# Designing a minibinder against an acyl-CoA thioester hydrolase

The binder covers a surface made of two short helical stretches and their neighboring loops on an acyl-CoA thioester hydrolase from Actinomycetes. The patch is rich in alanine, with acidic residues along its edges.

Target sequence: MAEEFRTRVGVRGYELDTQGHLNGTVYHQYGEHARWECLRAAGISVDALLATGVGPVTLESTIRYHRELRGGDEVDVSCSFVWGSGKTFRVEQEFRRPDGELIAEISSTGGLMDLAERHLVADPAEHWRALATEPAVLNL

Starting binder, 78 residues: SILQEIFNRVMAEAKEELELSDDKEEVVETYLIELILEQKKHVGTKAEYKEYLDLIYEFRQYEKAYLKRVAEEEALNN

The binder's helix 2 lies against target D47 to T52, while its helix 3 runs along target E126 to E134. All structures and binding outcomes here are computed, not measured. Each design is made from, and compared with, the best so far, called the working design.

## Helix 2 and the target's first stretch

The first design combines E29I and I36T in helix 2, and predicted binding is much weaker. Originally, E29 hydrogen-bonds to target S45, and I36 rests on target A48, A51 and T52. Isoleucine cannot form that bond, and threonine offers less nonpolar surface. No reliable bound arrangement emerges, and either mutation could be responsible.

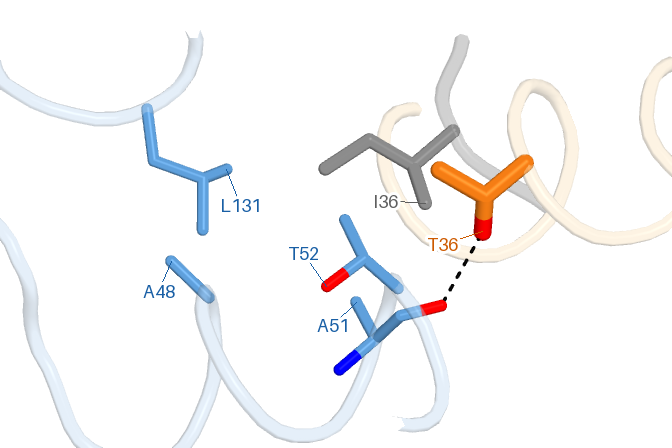
I36T beside target A48, A51, T52 and L131, with the old side chain gray, the new one orange and target residues blue. Throughout, dashed lines are the polar contacts of just the one model drawn; the text counts only contacts that most of the models share.

With V28F and E29K, also in helix 2, the binder is predicted to bind far worse. V28 has no consistent target contact. Lysine at 29 might seem a better neighbor for target D47 than glutamate, but the complex cannot be modelled with confidence. A lost bond to S45 or the phenylalanine's bulk may explain it. The starting binder remains the working design.

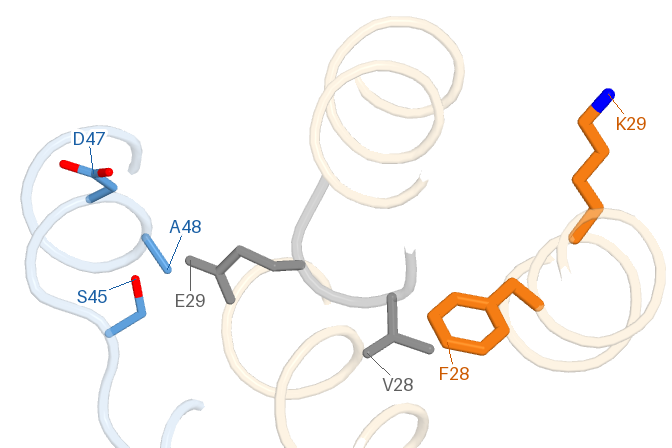
E29K and V28F, overlaid on the earlier pose, near target S45, D47 and A48.

## Helix 3 and the surface beneath it

Y52F, in helix 3, makes predicted binding stronger. The tyrosine only grazes target T52, whereas the phenylalanine packs against it. Removing the hydroxyl plausibly lets the ring settle against the threonine's methyl group. Although binder K40 loses its hydrogen bond to the backbone of target A51, this becomes the working design.

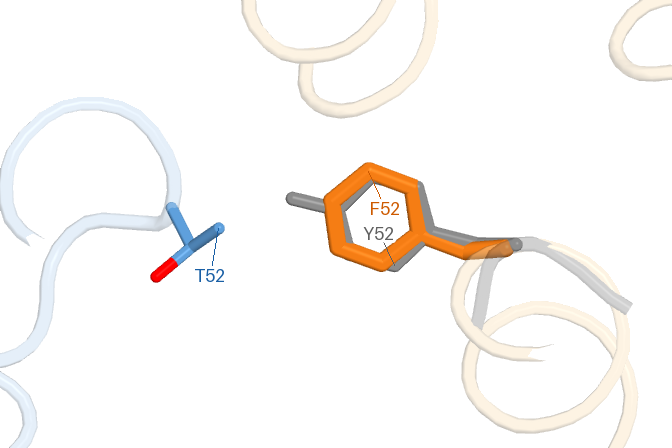
Y52F next to target T52.

Y49I, one turn earlier, is predicted to bind much worse. Y49 both lies against target H127 and hydrogen-bonds to it. Isoleucine keeps the hydrophobic character but lacks the ring and hydroxyl, and the binder finds no dependable placement.

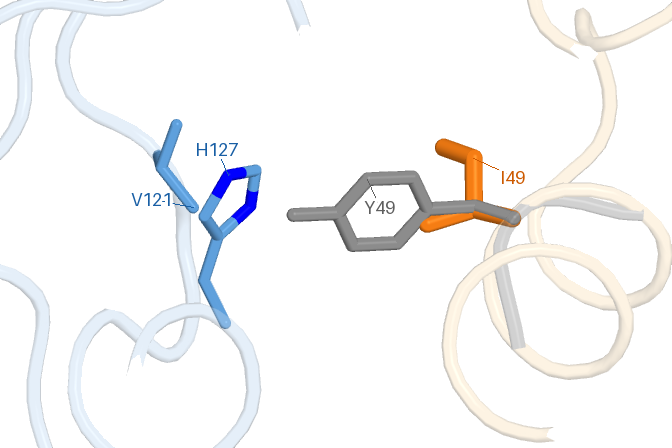
Y49I, superimposed on the earlier pose, with target V121 and H127.

Pairing I56V with R60W in helix 3 leaves predicted binding far weaker. I56 covers target A130, while R60 contacts target L131 and hydrogen-bonds to the backbone of G43 and L131. Valine has less reach, and tryptophan cannot reproduce arginine's several hydrogen-bond donors. The bound geometry is uncertain, and the two effects cannot be separated.

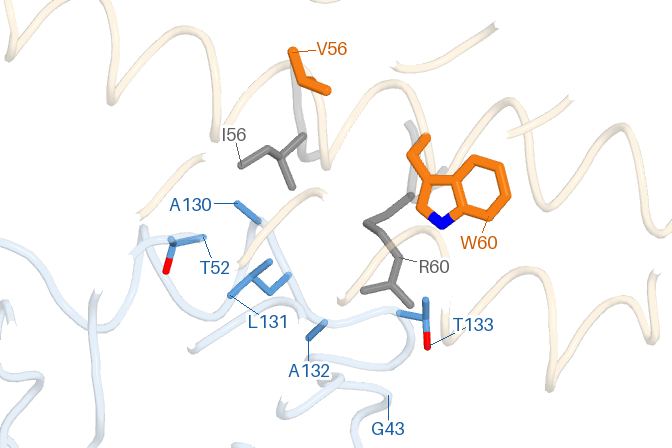
R60W and I56V, placed on the earlier pose, near target G43, T52 and A130 to T133.

For Y49D, predicted binding is much weaker. Aspartate can accept hydrogen bonds, but it is short and charged, and no convincing complex forms. Together with Y49I, this suggests that target H127 calls for tyrosine's combination of reach, flat surface and polar tip.

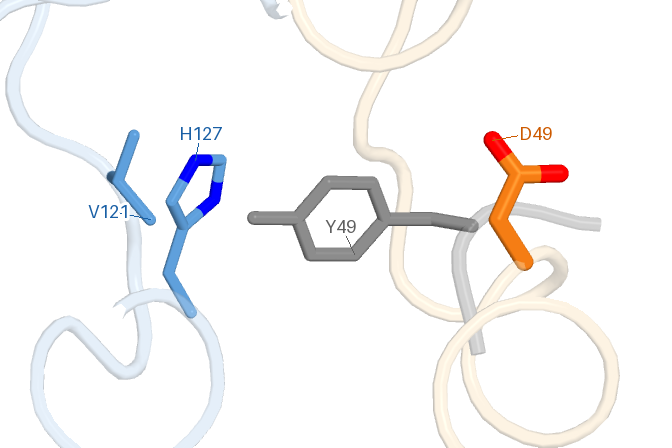
Y49D, overlaid on the earlier pose, beside target V121 and H127.

## Around target A48, A51 and L131

The design with L32F in helix 2 and Y62F in helix 3 is predicted to bind better. L32 touches only target A48, while F32 also reaches L131, bridging the two stretches. Position 62 makes no steady contact before or after. Elsewhere, binder E29 is no longer close to the like charge of target D47, and binder K64 loses its bonds to target T133 and E134. The extra packing may help, but neither mutation is tested alone. Both enter the working design.

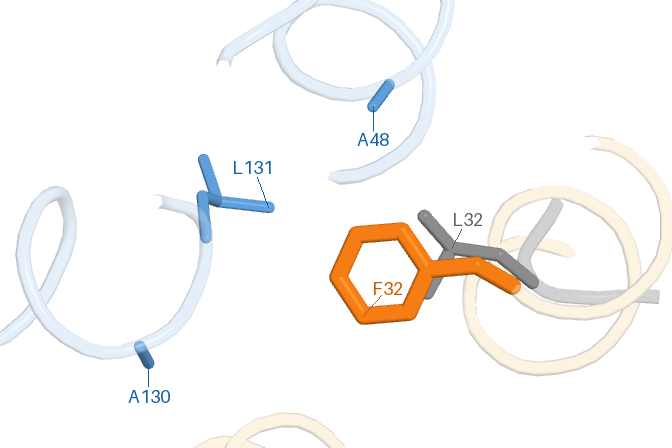
L32F among target A48, A130 and L131.

L37E, in helix 2, is predicted to bind far worse. The leucine sits on target A51, whose methyl group offers a carboxylate no partner. Added negative charge may also be unwelcome on this acid-edged patch, though the model gives no trustworthy pose to examine.

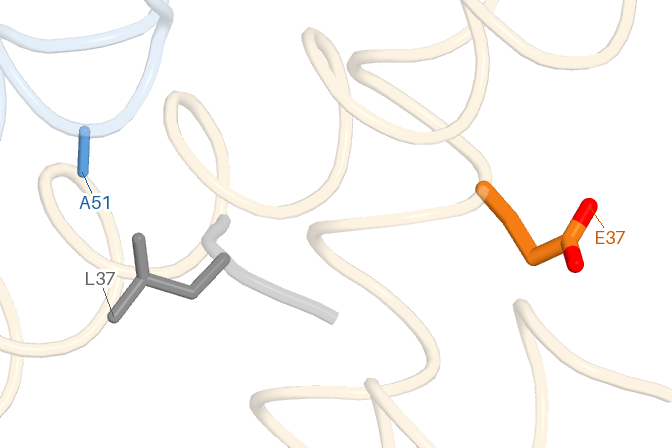
L37E, superimposed on the earlier pose, next to target A51.

With E34K, also in helix 2, predicted binding is stronger, and the mutation is kept. Neither side chain contacts the target consistently, so contacts do not explain the gain. Longer-range attraction to the acidic target is one possibility.

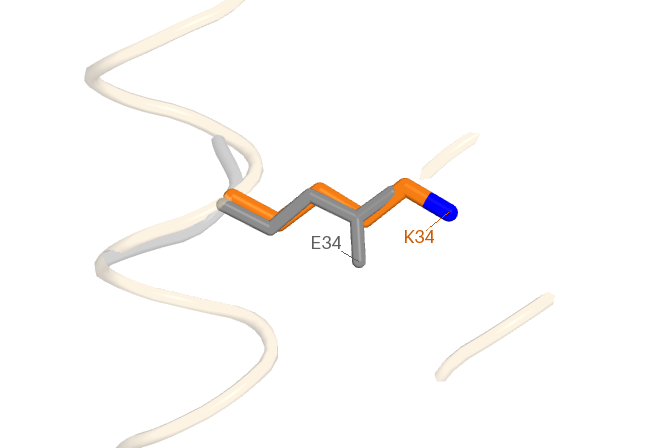
E34K, with no target residue near enough to be drawn.

## Where the two helices meet the target's helices and loops

Combining L37F in helix 2 with R60S in helix 3 makes predicted binding much weaker. F37 still rests on target A51, but S60 merely brushes target A130 to T133, giving up arginine's backbone bonds and its packing on T133. Binder K40 and K64 gain backbone bonds, while binder I33, K40 and Y49 lose some packing. The missing arginine is the likelier cause, although it is not isolated.

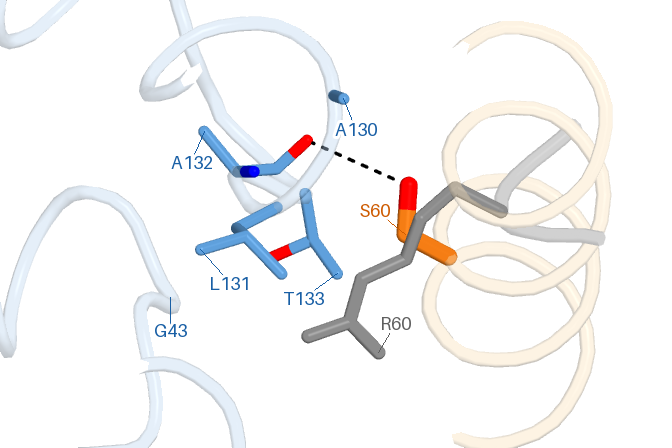
R60S near target G43 and A130 to T133.

Y49K with I56D, both in helix 3, is predicted to bind far worse. Charged side chains replace the ring on target H127 and the nonpolar cover on target A130, and no credible pose results. Burying charge is costly, and losing Y49 may be enough by itself.

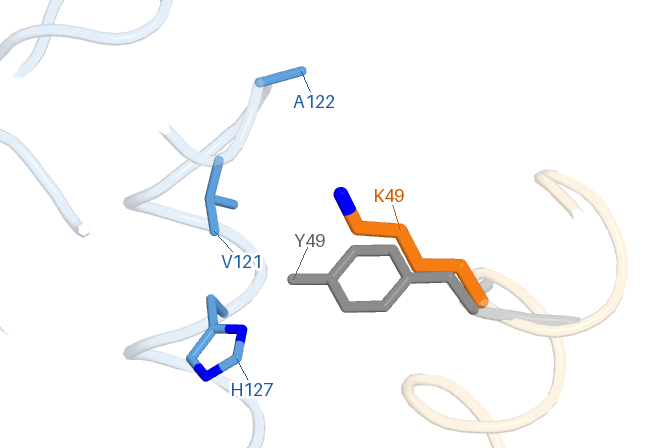
Y49K, placed on the earlier pose, with target V121, A122 and H127.

Predicted binding is much weaker for F32Y in helix 2 together with L53Y in helix 3. F32 lies on target A48 and L131, and L53 fits against target E126, H127 and A130. An added hydroxyl at 32 could lack a partner, or a ring at 53 could crowd the interface. With no reliable complex, both remain guesses.

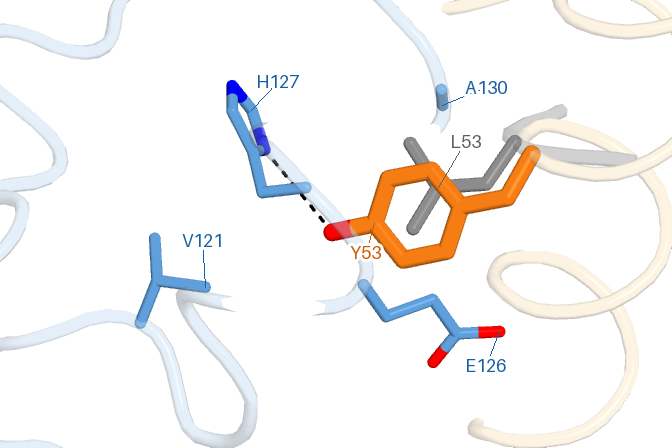
L53Y beside target V121, E126, H127 and A130.

The design carrying I36V in helix 2 and I56S in helix 3 is predicted to bind much worse. V36 keeps target A51 and T52 but loses A48, and S56 hardly reaches target A130. Alanines project very little, so the binder probably has to supply the bulk that closes these gaps.

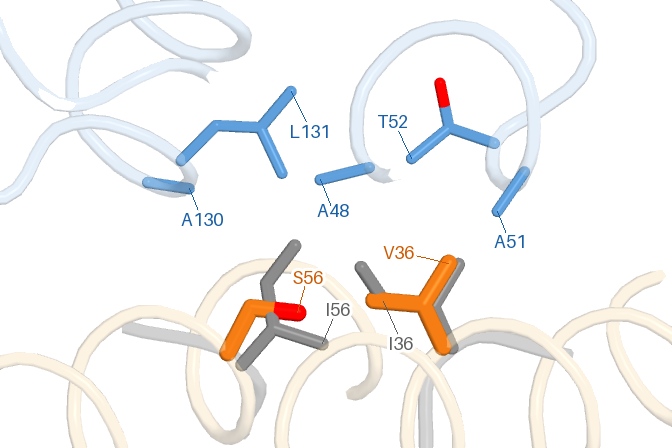
I36V and I56S with target A48, A51, T52, A130 and L131.

F32L and L37K, both in helix 2, give stronger predicted binding and are carried forward. The restored leucine loses target L131 and only skims A48, while K37 keeps the contact with target A51. Binder I56 now packs on L131, and binder K40 and K64 gain hydrogen bonds to the backbone of target T52 and T133, respectively. Binder D54 also ceases to sit near the like-charged target E126.

Lysine's hydrocarbon stem can cover an alanine while its positive tip stays exposed, which would fit the contrast with L37E. Neither mutation can be credited alone, but a ring at 32 is evidently dispensable.

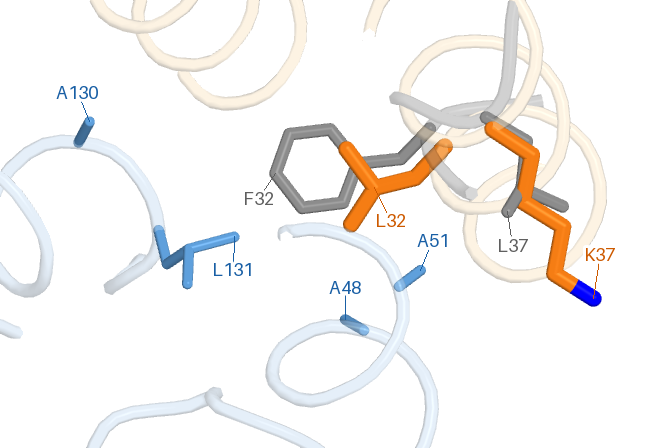
F32L and L37K near target A48, A51, A130 and L131.

## Contacts at target T133 and D47

With K64G, in helix 3, predicted binding is far weaker. Glycine loses the lysine's hydrogen bond to the backbone of target T133, and binder I56 slips off target L131. An earlier design improved while losing that same bond, so the lost positive charge or glycine's tendency to loosen helices may also matter.

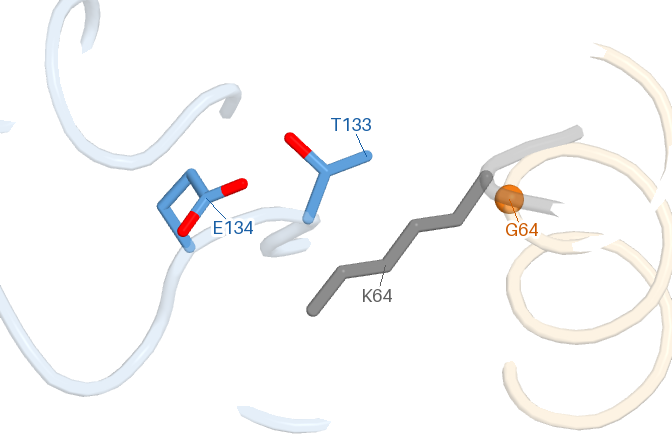
K64G beside target T133 and E134.

I33T, in helix 2, is predicted to bind worse. Isoleucine packs against target D47 and A48, whereas the smaller, more polar threonine keeps no steady contact. This position appears to need nonpolar reach.

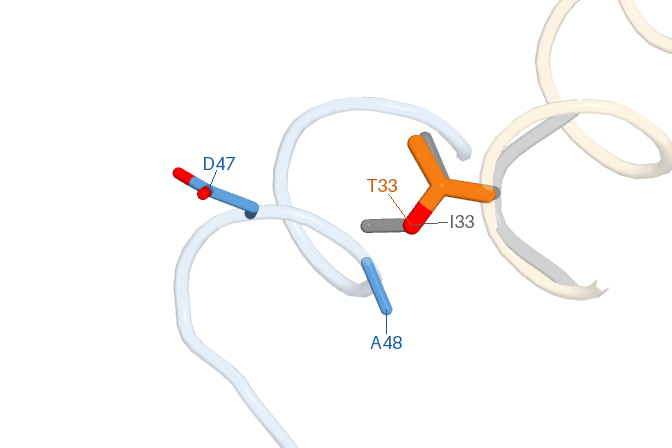
I33T next to target D47 and A48.

## The whole interface

The best design overall is the one produced by F32L and L37K. It differs from the start by E34K, L37K, Y52F and Y62F, and is predicted to bind far better, with a confidently modelled interface.

Final binder: SILQEIFNRVMAEAKEELELSDDKEEVVETYLIKLIKEQKKHVGTKAEYKEFLDLIYEFRQFEKAYLKRVAEEEALNN

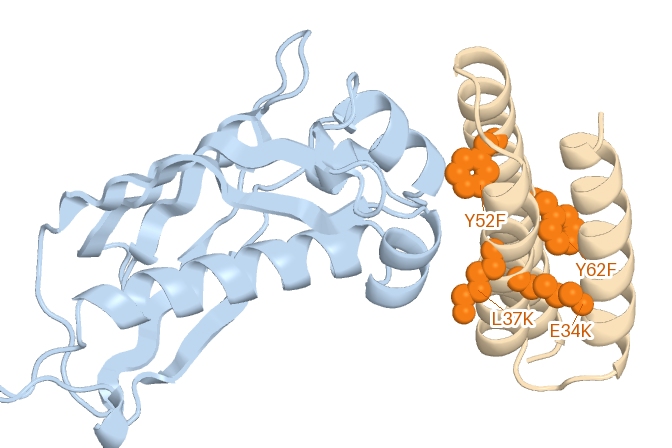
The final complex, with the target pale blue, the binder pale orange and side chains that differ from the start as orange spheres.

The predictions favor substantial nonpolar side chains over this target's low, alanine-rich surface: binder I33 and I36 around target A48, F52 on target T52, and L53, I56 and Y57 around target A130 and L131. They also favor keeping the polar anchors: binder Y49 on target H127, R60 and K64 on the loop and helix backbone, and E29 on target S45. The evidence is most direct for I33, Y49, F52 and K64, each changed on its own. Binder K40 and K50, though untested, add a backbone bond to target T52 and a salt bridge to target E126.

Lysine appears to suit positions 34 and 37, while position 32 accommodates leucine or phenylalanine. The changes to avoid, on these predictions, are an acid at 37, glycine at 64, replacing Y49 or R60, and shrinking the isoleucines that cover the target's alanines.